The target was a NosD domain-containing protein from Bacteroides caccae.

Target sequence: MIGGENIVVKNCQLGAQPTGITCKVQEVNKLSFINNQVYPDGRENLVLDACNNCVIEGNNFKSYYNGILVLNGNDNTVNKNIFWLTGAVQNQLLDHGDDFGIINVKGNNNMVASNSLSCEWAYAGAVTVNAVQGTGNVFKNCFVDNLESYRVFLVNAQTEVSNCVSSDKVSIVE

Starting minibinder sequence: HLSPAEVRRIKRRVRRKLRRFFGYDDDKIKSIEVLDAFVSRDARGRRRLYVIVILTDRDGDEMLILLRFPV

Structure prediction before any mutation:
């Protein structure tokens, strides 16, 4: 999907095709992506590129790979989603390098609140949340189940992390 | 269709795991609402009880939580 405004995608089951799908959305204002079931179909389940004022809420994402969500844009809200990483895939299968997480946020003023991030298998340096660019990004009231890692949140100094339950690791990139 | 007794047992297991493995103290919890509970296989093929809850803390903030337990 490229371009648009006031677009609603809700109550869908995505990624069940034999070839799989990656949900890529570009240059959209006010997408509502709500209550969807997104199954494994590649490395990224939902990619928002140059998207603003979007709402991603109440979805169940399941993947074998890091990169379930890649969010590049401004003023977006990611609320009450389940991000379920069920694969045993380690960093060696990722083209994005070792700092790529389940959720990756680029851009400004994005609110990521009350999400559950479940990592069924990880390694000692595995990043779950990457937000190393932009300003005004907020992670709040999220539950992150990654007990093996020492750096669950990898964020820049302009990122707020508050009231999140994790394996206790916030790393600041200067 | 979980019985009230099953719901109470699930809440106790959730509280214990949060405290023991995530360092989340019981005294911070105002309430737990069980949204779903189901058996599925984990990444290694083992059967697990998966539980989805909303936890409300004493400040009124809500957390969505997916946890795994032995069957």
């Amino acid at each position: 999907m490229i371009g648009g405004e006031n677009i609603v995608v809700k109550n869908c089951q995505l990624g069940a095709q034999p070839t799989g799908i990656t949900c890529k959305v570009q240059e959209v204002n006010k997408l509502s992506f709500i209550n969807n079931q997104v199954y494994p179909d590649g490395r990224e389940n939902l990619v928002l590129d140059a998207c603003n004022n979007c709402v991603i809420e109440g979805n169940n994402f399941k993947s074998y790979y890091n990169g379930i969500l890649v969010l590049n844009g401004n003023d977006n809200t990611v609320n009450k989603n389940i991000f379920w990483l069920t694969g045993a895939v380690q960093n060696q299968l990722l083209d994005h390098g070792d700092d790529f997480g389940i959720i990756n946020v680029k851009g400004n003023n994005n609110m990521v609140a009350s999400n559950s991030l479940s990592c069924e298998w990880a390694y000692a340096g595995a990043v779950t949340v990457n937000a190393v660019q932009g300003t005004g990004n907020v992670f709040k009231n999220c539950f992150v189940d990654n007990l093996e890692s020492y750096r669950v949140f990898l964020v820049n100094a302009q990122t707020e992390v508050s009231n999140c339950v994790s394996s206790d690791k916030v790393s600041i990139v200067e | 269709h979980l019985s009230p007794a099953e719901v109470r047992r699930i809440k106790r297991r959730v509280r214990r795991k949060l405290r023991r493995f995530f360092g989340y103290d019981d005294d911070k919890i105002k309430s737990i609402e069980v949204l779903d509970a189901f058996v599925s296989r984990d990444a290694r093929g083992r059967r697990r009880l998966y539980v989805i809850v909303i936890l409300t803390d004493r400040d009124g903030d809500e957390m969505l939580i997916l946890l795994r337990f032995p069957v």

All structures and effects on binding described here were computed, and none has been tested by experiment.

The first trial made the edit Leu64Ala in the binder's third strand, where the leucine lay against target Lys80, Asn81 and Ile82. With Leu64Ala in place, the binder was predicted to fall far short of the starting design, which remained the incumbent, or best design so far. The variant could not be placed reliably on the target. Alanine removes most of leucine's nonpolar surface, so the lost packing was probably important.

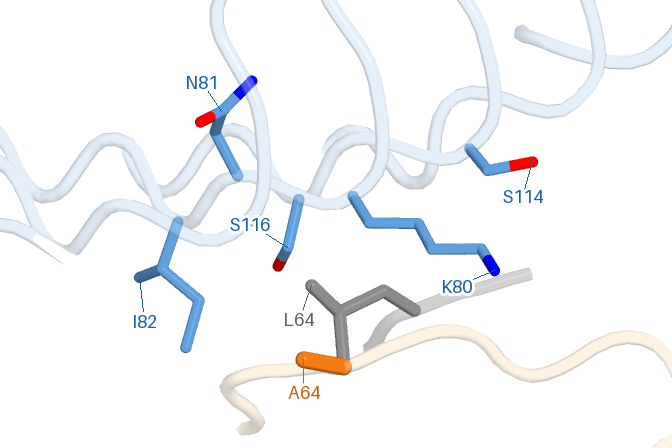
Leu64Ala near target Lys80, Asn81 and Ile82, with the old side chain in gray, the new one in orange and target residues in blue. The close-ups each come from a single predicted structure, whose polar contacts are dashed; the text counts only contacts that most of the models share.

The second trial made Ser40Glu in the binder's first strand, where the serine had no consistent contact with the target. In the prediction, this mutant looked like an improvement, and it became the incumbent. Glu40 formed a salt bridge with target Lys62 and rested against target Trp84. The longer, negatively charged side chain apparently reached partners that serine could not.

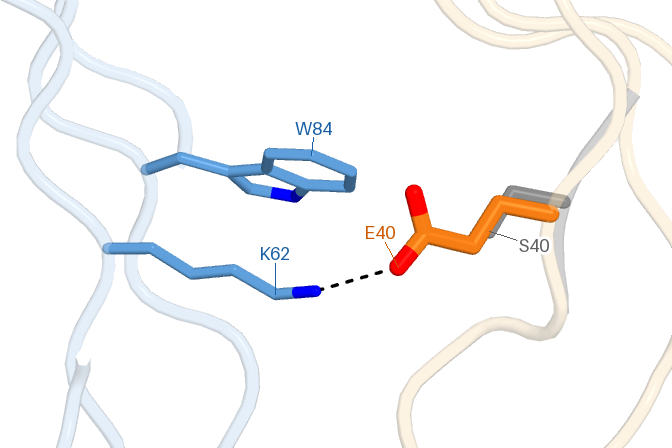
Ser40Glu beside target Lys62 and Trp84.

The third trial combined Leu18Met, Phe38Leu, Asp57Tyr and Arg68Leu. Leu18, in the binder's first helix, had touched target Phe143. In the strands, Phe38 had met target Trp84, Asp57 had hydrogen-bonded to target Asn163, and Arg68 had paired with target Glu120. The set was predicted to impair binding severely and was dropped. The binder shifted, and Met18, Leu38 and Tyr57 only grazed the target. Leu68 still touched Glu120, and its backbone bonded to target Asp145, but it could not form a salt bridge. Several contacts had faded together, so no single edit could be blamed.

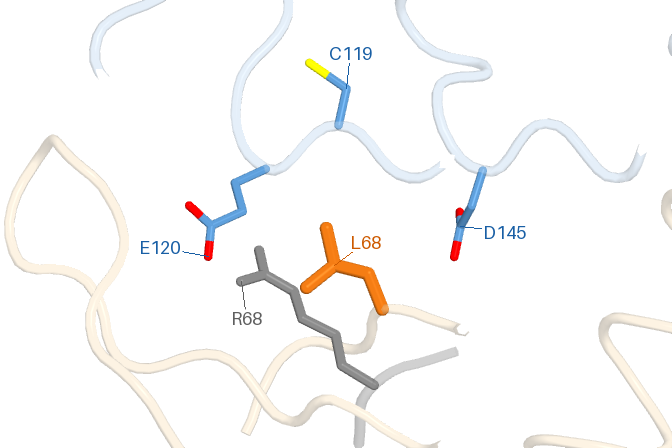
Arg68Leu near target Cys119, Glu120 and Asp145.

The fourth trial made Phe22Tyr in the first helix, where the ring lay against target Phe143, Asp145, Leu147 and Val165. With this edit, the binder appeared to match the incumbent in predicted binding, and phenylalanine was kept. Tyr22 preserved those contacts and added a hydrogen bond to Asp145. The shared ring probably did the work, while the new bond may only have repaid the cost of taking water from the hydroxyl.

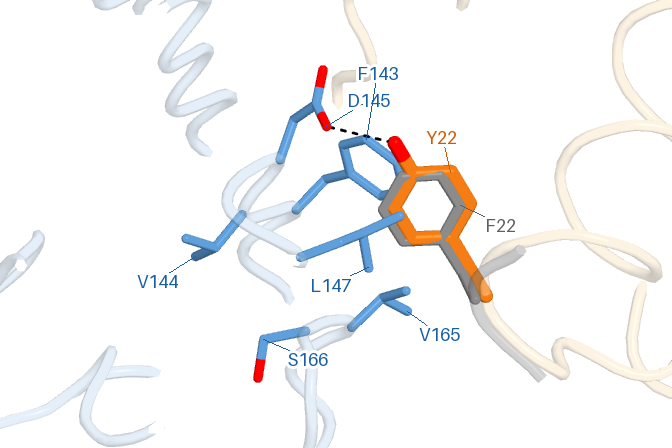
Phe22Tyr among target Phe143, Asp145, Leu147 and Val165.

The fifth trial combined Glu40Pro with Leu64Tyr, Leu67Lys and Arg68Ile in the third strand. The old residues had contacted target Lys62 and Trp84, the stretch from Lys80 to Ile82, Phe143, and Glu120, respectively. The modeled mutant looked like a large step backward and was discarded. No dependable bound arrangement emerged. Proline can disrupt a strand, lysine put a charge at a nonpolar contact, and the salt-bridging side chains at 40 and 68 were gone. Any of these, or the bulkier tyrosine, could have contributed.

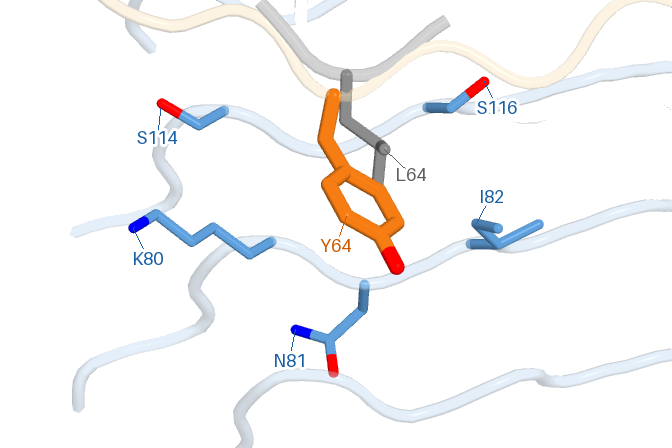
Leu64Tyr near target Lys80, Asn81 and Ile82.

The sixth trial made Glu62Asp in the third strand. The binder's glutamate had formed a salt bridge with target Lys80 and a hydrogen bond from its backbone to target Ser114. The edit probably made no difference to binding, according to the prediction, and was not adopted. The shorter aspartate kept the backbone bond but lost the salt bridge, which suggested that this charge pair contributed little.

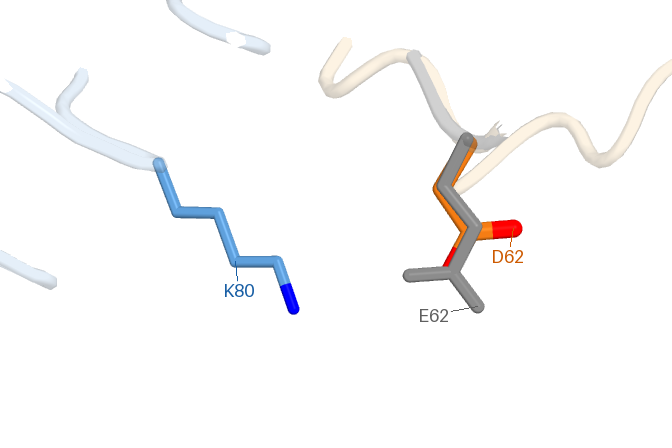
Glu62Asp beside target Lys80.

The seventh trial made Phe22Ala at the helix position that met target Phe143, Asp145, Leu147 and Val165. With Phe22Ala in place, the binder was predicted to underperform the incumbent by a wide margin, so the ring stayed. Ala22 reached only Val165. Binder Phe21 picked up contacts with Phe143 and Asp145, apparently without making up the loss. Together with the tolerated tyrosine, this pointed to a need for a large aromatic side chain.

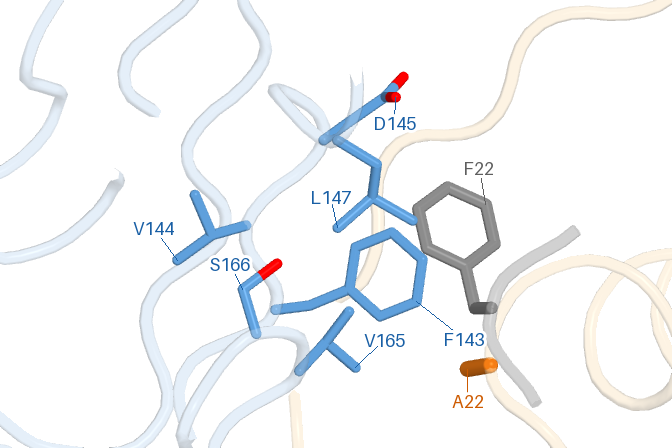
Phe22Ala among target Phe143, Asp145, Leu147 and Val165.

The eighth trial made Leu67Phe in the third strand, where the leucine touched target Phe143. The mutant looked like a step backward in predicted binding and was set aside. Phe67 still touched Phe143, and the contacts did not clearly explain the decline. The larger, stiffer ring may have fitted the space less well.

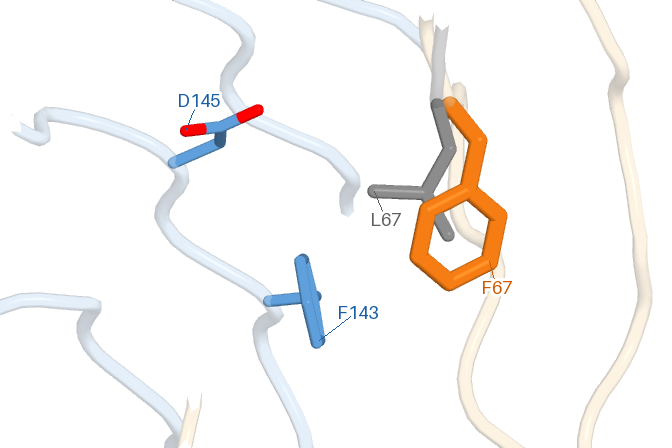
Leu67Phe near target Phe143 and Asp145.

The ninth trial made Leu18Val in the first helix, at another contact with target Phe143. The edit was predicted to weaken binding greatly, and leucine was retained. The model gave no trustworthy placement for the variant. Valine is shorter and, being branched near the backbone, less suited to a helix, so it may have disturbed the binder's own structure as well as the interface.

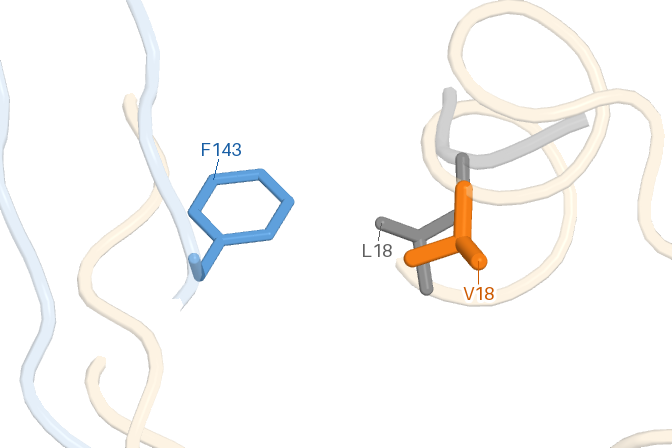
Leu18Val near target Phe143, with the variant laid onto the earlier design's pose.

The tenth trial made Ile65Met in the third strand, where the isoleucine also lay against target Phe143. With Ile65Met in place, the binder was predicted to outbind the incumbent, and it took over that role. Met65 kept the Phe143 contact. Elsewhere, binder Phe22 gained target Ser167 and binder Leu66 gained target Ile82, while Glu40 lost its contact with Trp84. The flexible, unbranched methionine perhaps let the surfaces settle together more closely.

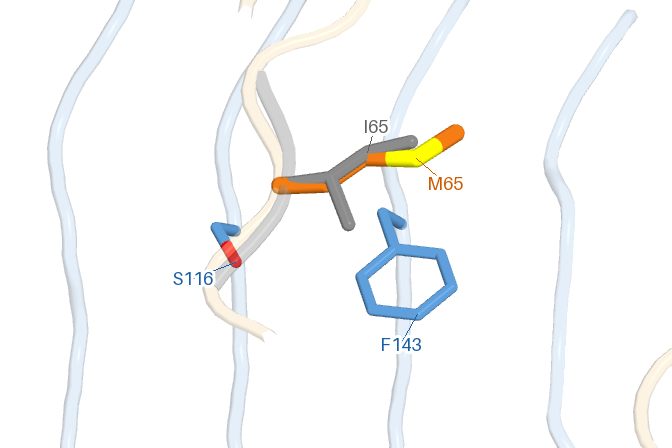
Ile65Met near target Ser116 and Phe143.

The eleventh trial combined Leu18Phe, Phe22Glu, Leu64Arg and Arg68Tyr. The two helix residues had touched target Phe143, with Phe22 also covering Asp145 and Val165 through Ser167. Leu64 had met target Lys80 through Ile82, and Arg68 had formed salt bridges with target Glu120 and Asp145. The computed result looked like a major setback, and the edits were rejected. The binder shifted, with Phe18 still touching Phe143 but Glu22 making no lasting contact. Arg64 hydrogen-bonded to target Gly58, Asn59, Asn60 and Lys80, and Tyr68 turned to Asp145 and Leu147. Losing the ring at 22 was a plausible cause, given the alanine result, though this trial did not isolate it.

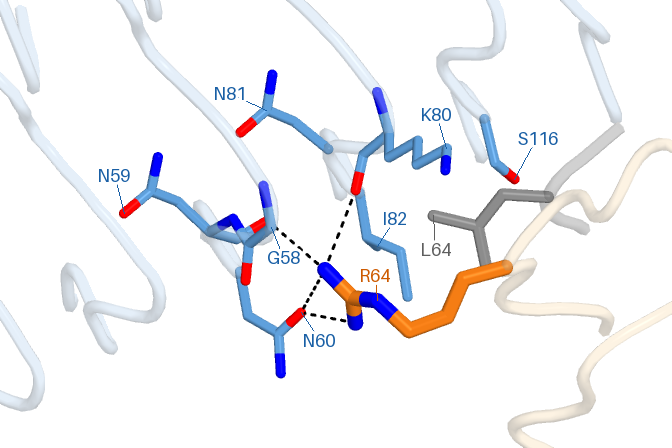
Leu64Arg near target Gly58, Asn59, Asn60, Lys80 and Ile82.

The twelfth trial combined Phe21Arg in the first helix with Asp61Asn, Met63Ile and Leu66Gln in the third strand. Phe21 had only brushed target Leu147 and Ser167. Asp61 and Met63 had touched target Asn141, with Met63 also reaching Val165. Leu66 had lain against target Ile82 and Trp84, its backbone bonded to Ser116. Together the edits were predicted to improve binding, and all were carried forward. Arg21 remained peripheral, Asn61 kept Asn141, and Ile63 exchanged Val165 for Phe143. Gln66 let go of Ile82 but kept its other partners. Binder Leu18 lost Phe143, and Leu64 traded Ile82 for Ser116. Isoleucine suits a strand and arginine suits an exposed site, but no one edit could be credited.

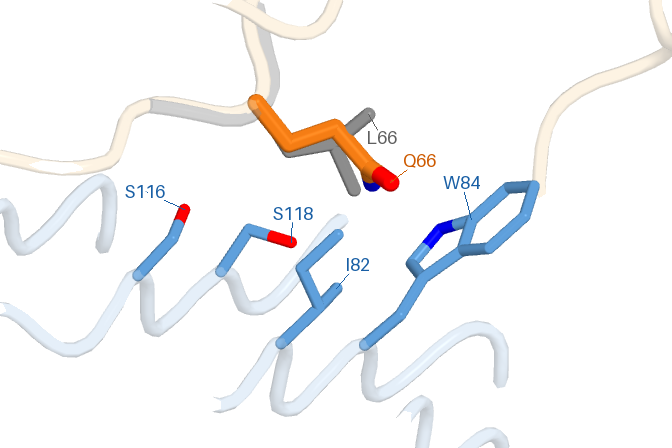
Leu66Gln near target Ile82, Trp84, Ser116 and Ser118.

The thirteenth trial combined Ala43Gln, Asn61Thr, Ile63Tyr and Leu64Lys. The backbone of Ala43, in a binder loop, had bonded to target Glu120. Asn61 and Ile63 had touched target Asn141, Ile63 had also met Phe143, and Leu64 had met target Lys80, Asn81 and Ser116. With these edits, the binder was expected to underperform the incumbent, which was kept. Gln43 touched target Gly87 instead of bonding to Glu120, and Thr61 stayed with Asn141. Tyr63 gave up Phe143 for Val165 and a bond to the backbone of Asn163, while binder Asp57 lost its own bond to that residue. Lys64 bonded to the Lys80 backbone. The new contacts apparently did not repay those lost.

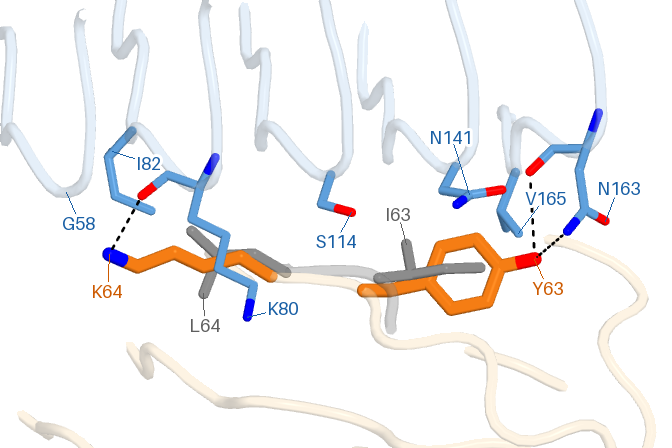
Leu64Lys and Ile63Tyr near target Lys80, Ile82, Asn141, Asn163 and Val165.

The fourteenth trial combined Arg21Lys, Arg44Gln, Asn61Asp and Leu64Arg. Arg21 had grazed target Leu147, and the loop residue Arg44 had no regular partner. Asn61 had touched target Asn141, and Leu64 had met target Lys80, Asn81 and Ser116. The mutant looked like a step down in predicted binding and was not kept. Lys21 and Asp61 made only faint contact, while Gln44 bonded to the backbone of target Glu120 and Arg64 to target Gly58, Asn60 and Lys80. However, binder Asp57, Ile63 and Arg68 lost their interactions with Asn163, Phe143 and Glu120, respectively. Extra hydrogen bonds at 64 had again come without a net gain, perhaps because burying a charge is costly.

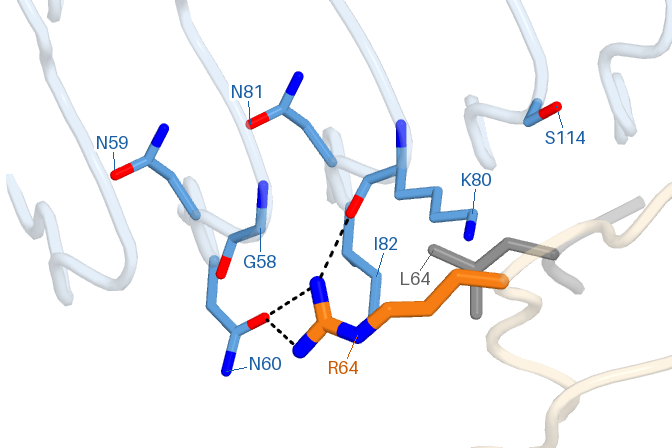
Leu64Arg near target Gly58, Asn60, Lys80, Ile82 and Ser114.

The fifteenth trial combined Arg21Met, Asp42Tyr, Arg44Met and Gln66Tyr. Arg21 and the first-strand residue Asp42 had only skimmed target Leu147 and Glu120, respectively, and Arg44 had no steady partner. Gln66 had contacted target Trp84 and Ser116. The combination was predicted to impair binding and was dropped. The methionines added little, while Tyr42 rested against Glu120 and Tyr66 added Ile82 to the existing contacts. Meanwhile, binder Phe38 lost Trp84, Glu40 lost its salt bridge, and Ala43 lost its bond to Glu120. The bulky rings may have displaced these neighbors.

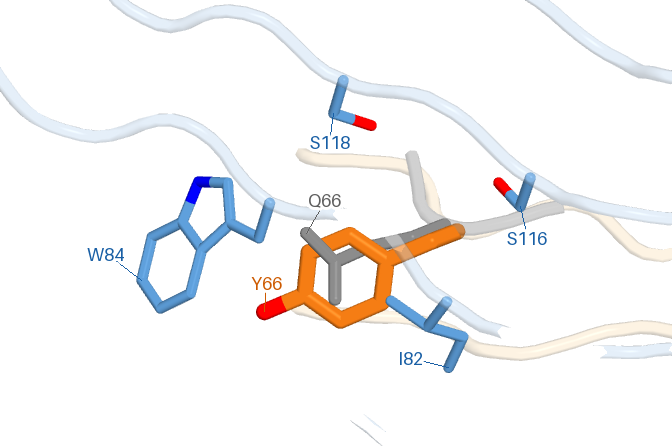
Gln66Tyr near target Ile82, Trp84, Ser116 and Ser118.

The sixteenth trial combined Glu40Leu, Ile52Val, Glu62Ser and Met65Asn, all in the binder's strands. The old residues had contacted target Lys62 and Trp84, Ile82, Lys80 and Ser114, and Phe143 and Val165, respectively. With these edits, predicted binding fell far below that of the incumbent, which stood. The variant found no convincing position on the target. Losing the charge at 40 and putting a polar amide against Phe143 were both plausible causes, but they could not be separated from the other edits.

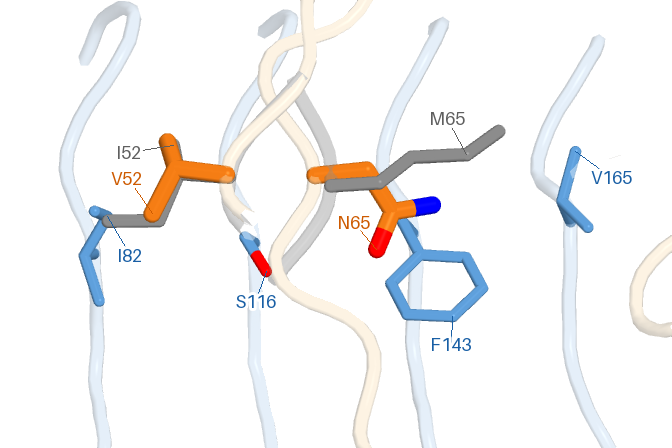
Met65Asn and Ile52Val near target Ile82, Ser116, Phe143 and Val165, with the variant laid onto the earlier design's pose.

The seventeenth trial made Gly23Asn in the loop after the binder's first helix, where glycine had no persistent target contact. In the prediction, the mutant looked like an even exchange, and glycine was kept. Asn23 also found no steady partner, which probably explained why little changed.

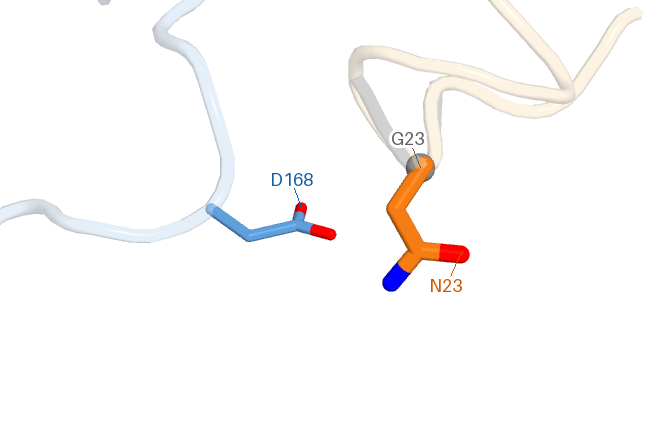
Gly23Asn near target Asp168.

The best design overall was therefore the one from the twelfth trial, carrying Phe21Arg, Ser40Glu, Asp61Asn, Met63Ile, Ile65Met and Leu66Gln. It was predicted to bind far better than the starting design, with a confidently modeled interface.

Final sequence: HLSPAEVRRIKRRVRRKLRRRFGYDDDKIKSIEVLDAFVERDARGRRRLYVIVILTDRDGNEILMQLRFPV

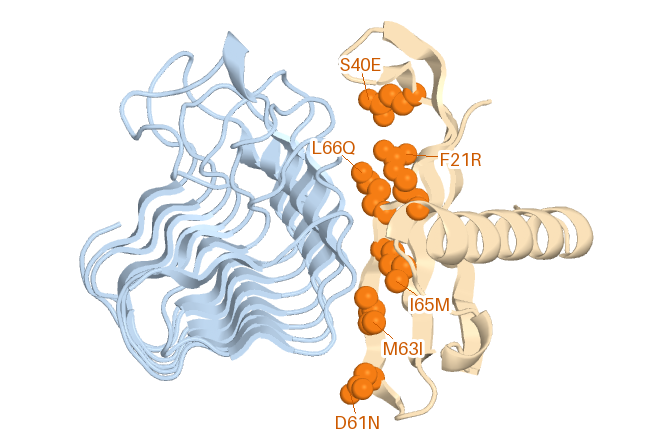
The final complex, with the target in pale blue, the binder in pale orange and the side chains that differ from the start as orange spheres.

The predictions favored a binder that covered target Phe143 and Val165 with well-fitted nonpolar side chains. That meant an aromatic ring at binder position 22, methionine at 65 and leucine at 67, with isoleucine at 63 accepted as part of a group. Leucine was preferred to valine at 18, even though its direct contact did not persist. Leu64 appeared essential beside target Lys80 and Asn81, although only its replacement by alanine was tested alone.

Around target Trp84, the predictions favored glutamate at binder position 40, within reach of target Lys62. The best design also kept Phe38 and Tyr50 against Trp84, Arg68 paired with target Glu120, Asp57 bonded to target Asn163, and backbone bonds from positions 62 and 66 to target Ser114 and Ser116. Binder positions 23 and 62 tolerated the substitutions tried there singly. The predictions argued against shrinking the side chains at 18, 22 or 64, placing a ring at 67, or trading established packing for additional hydrogen bonds.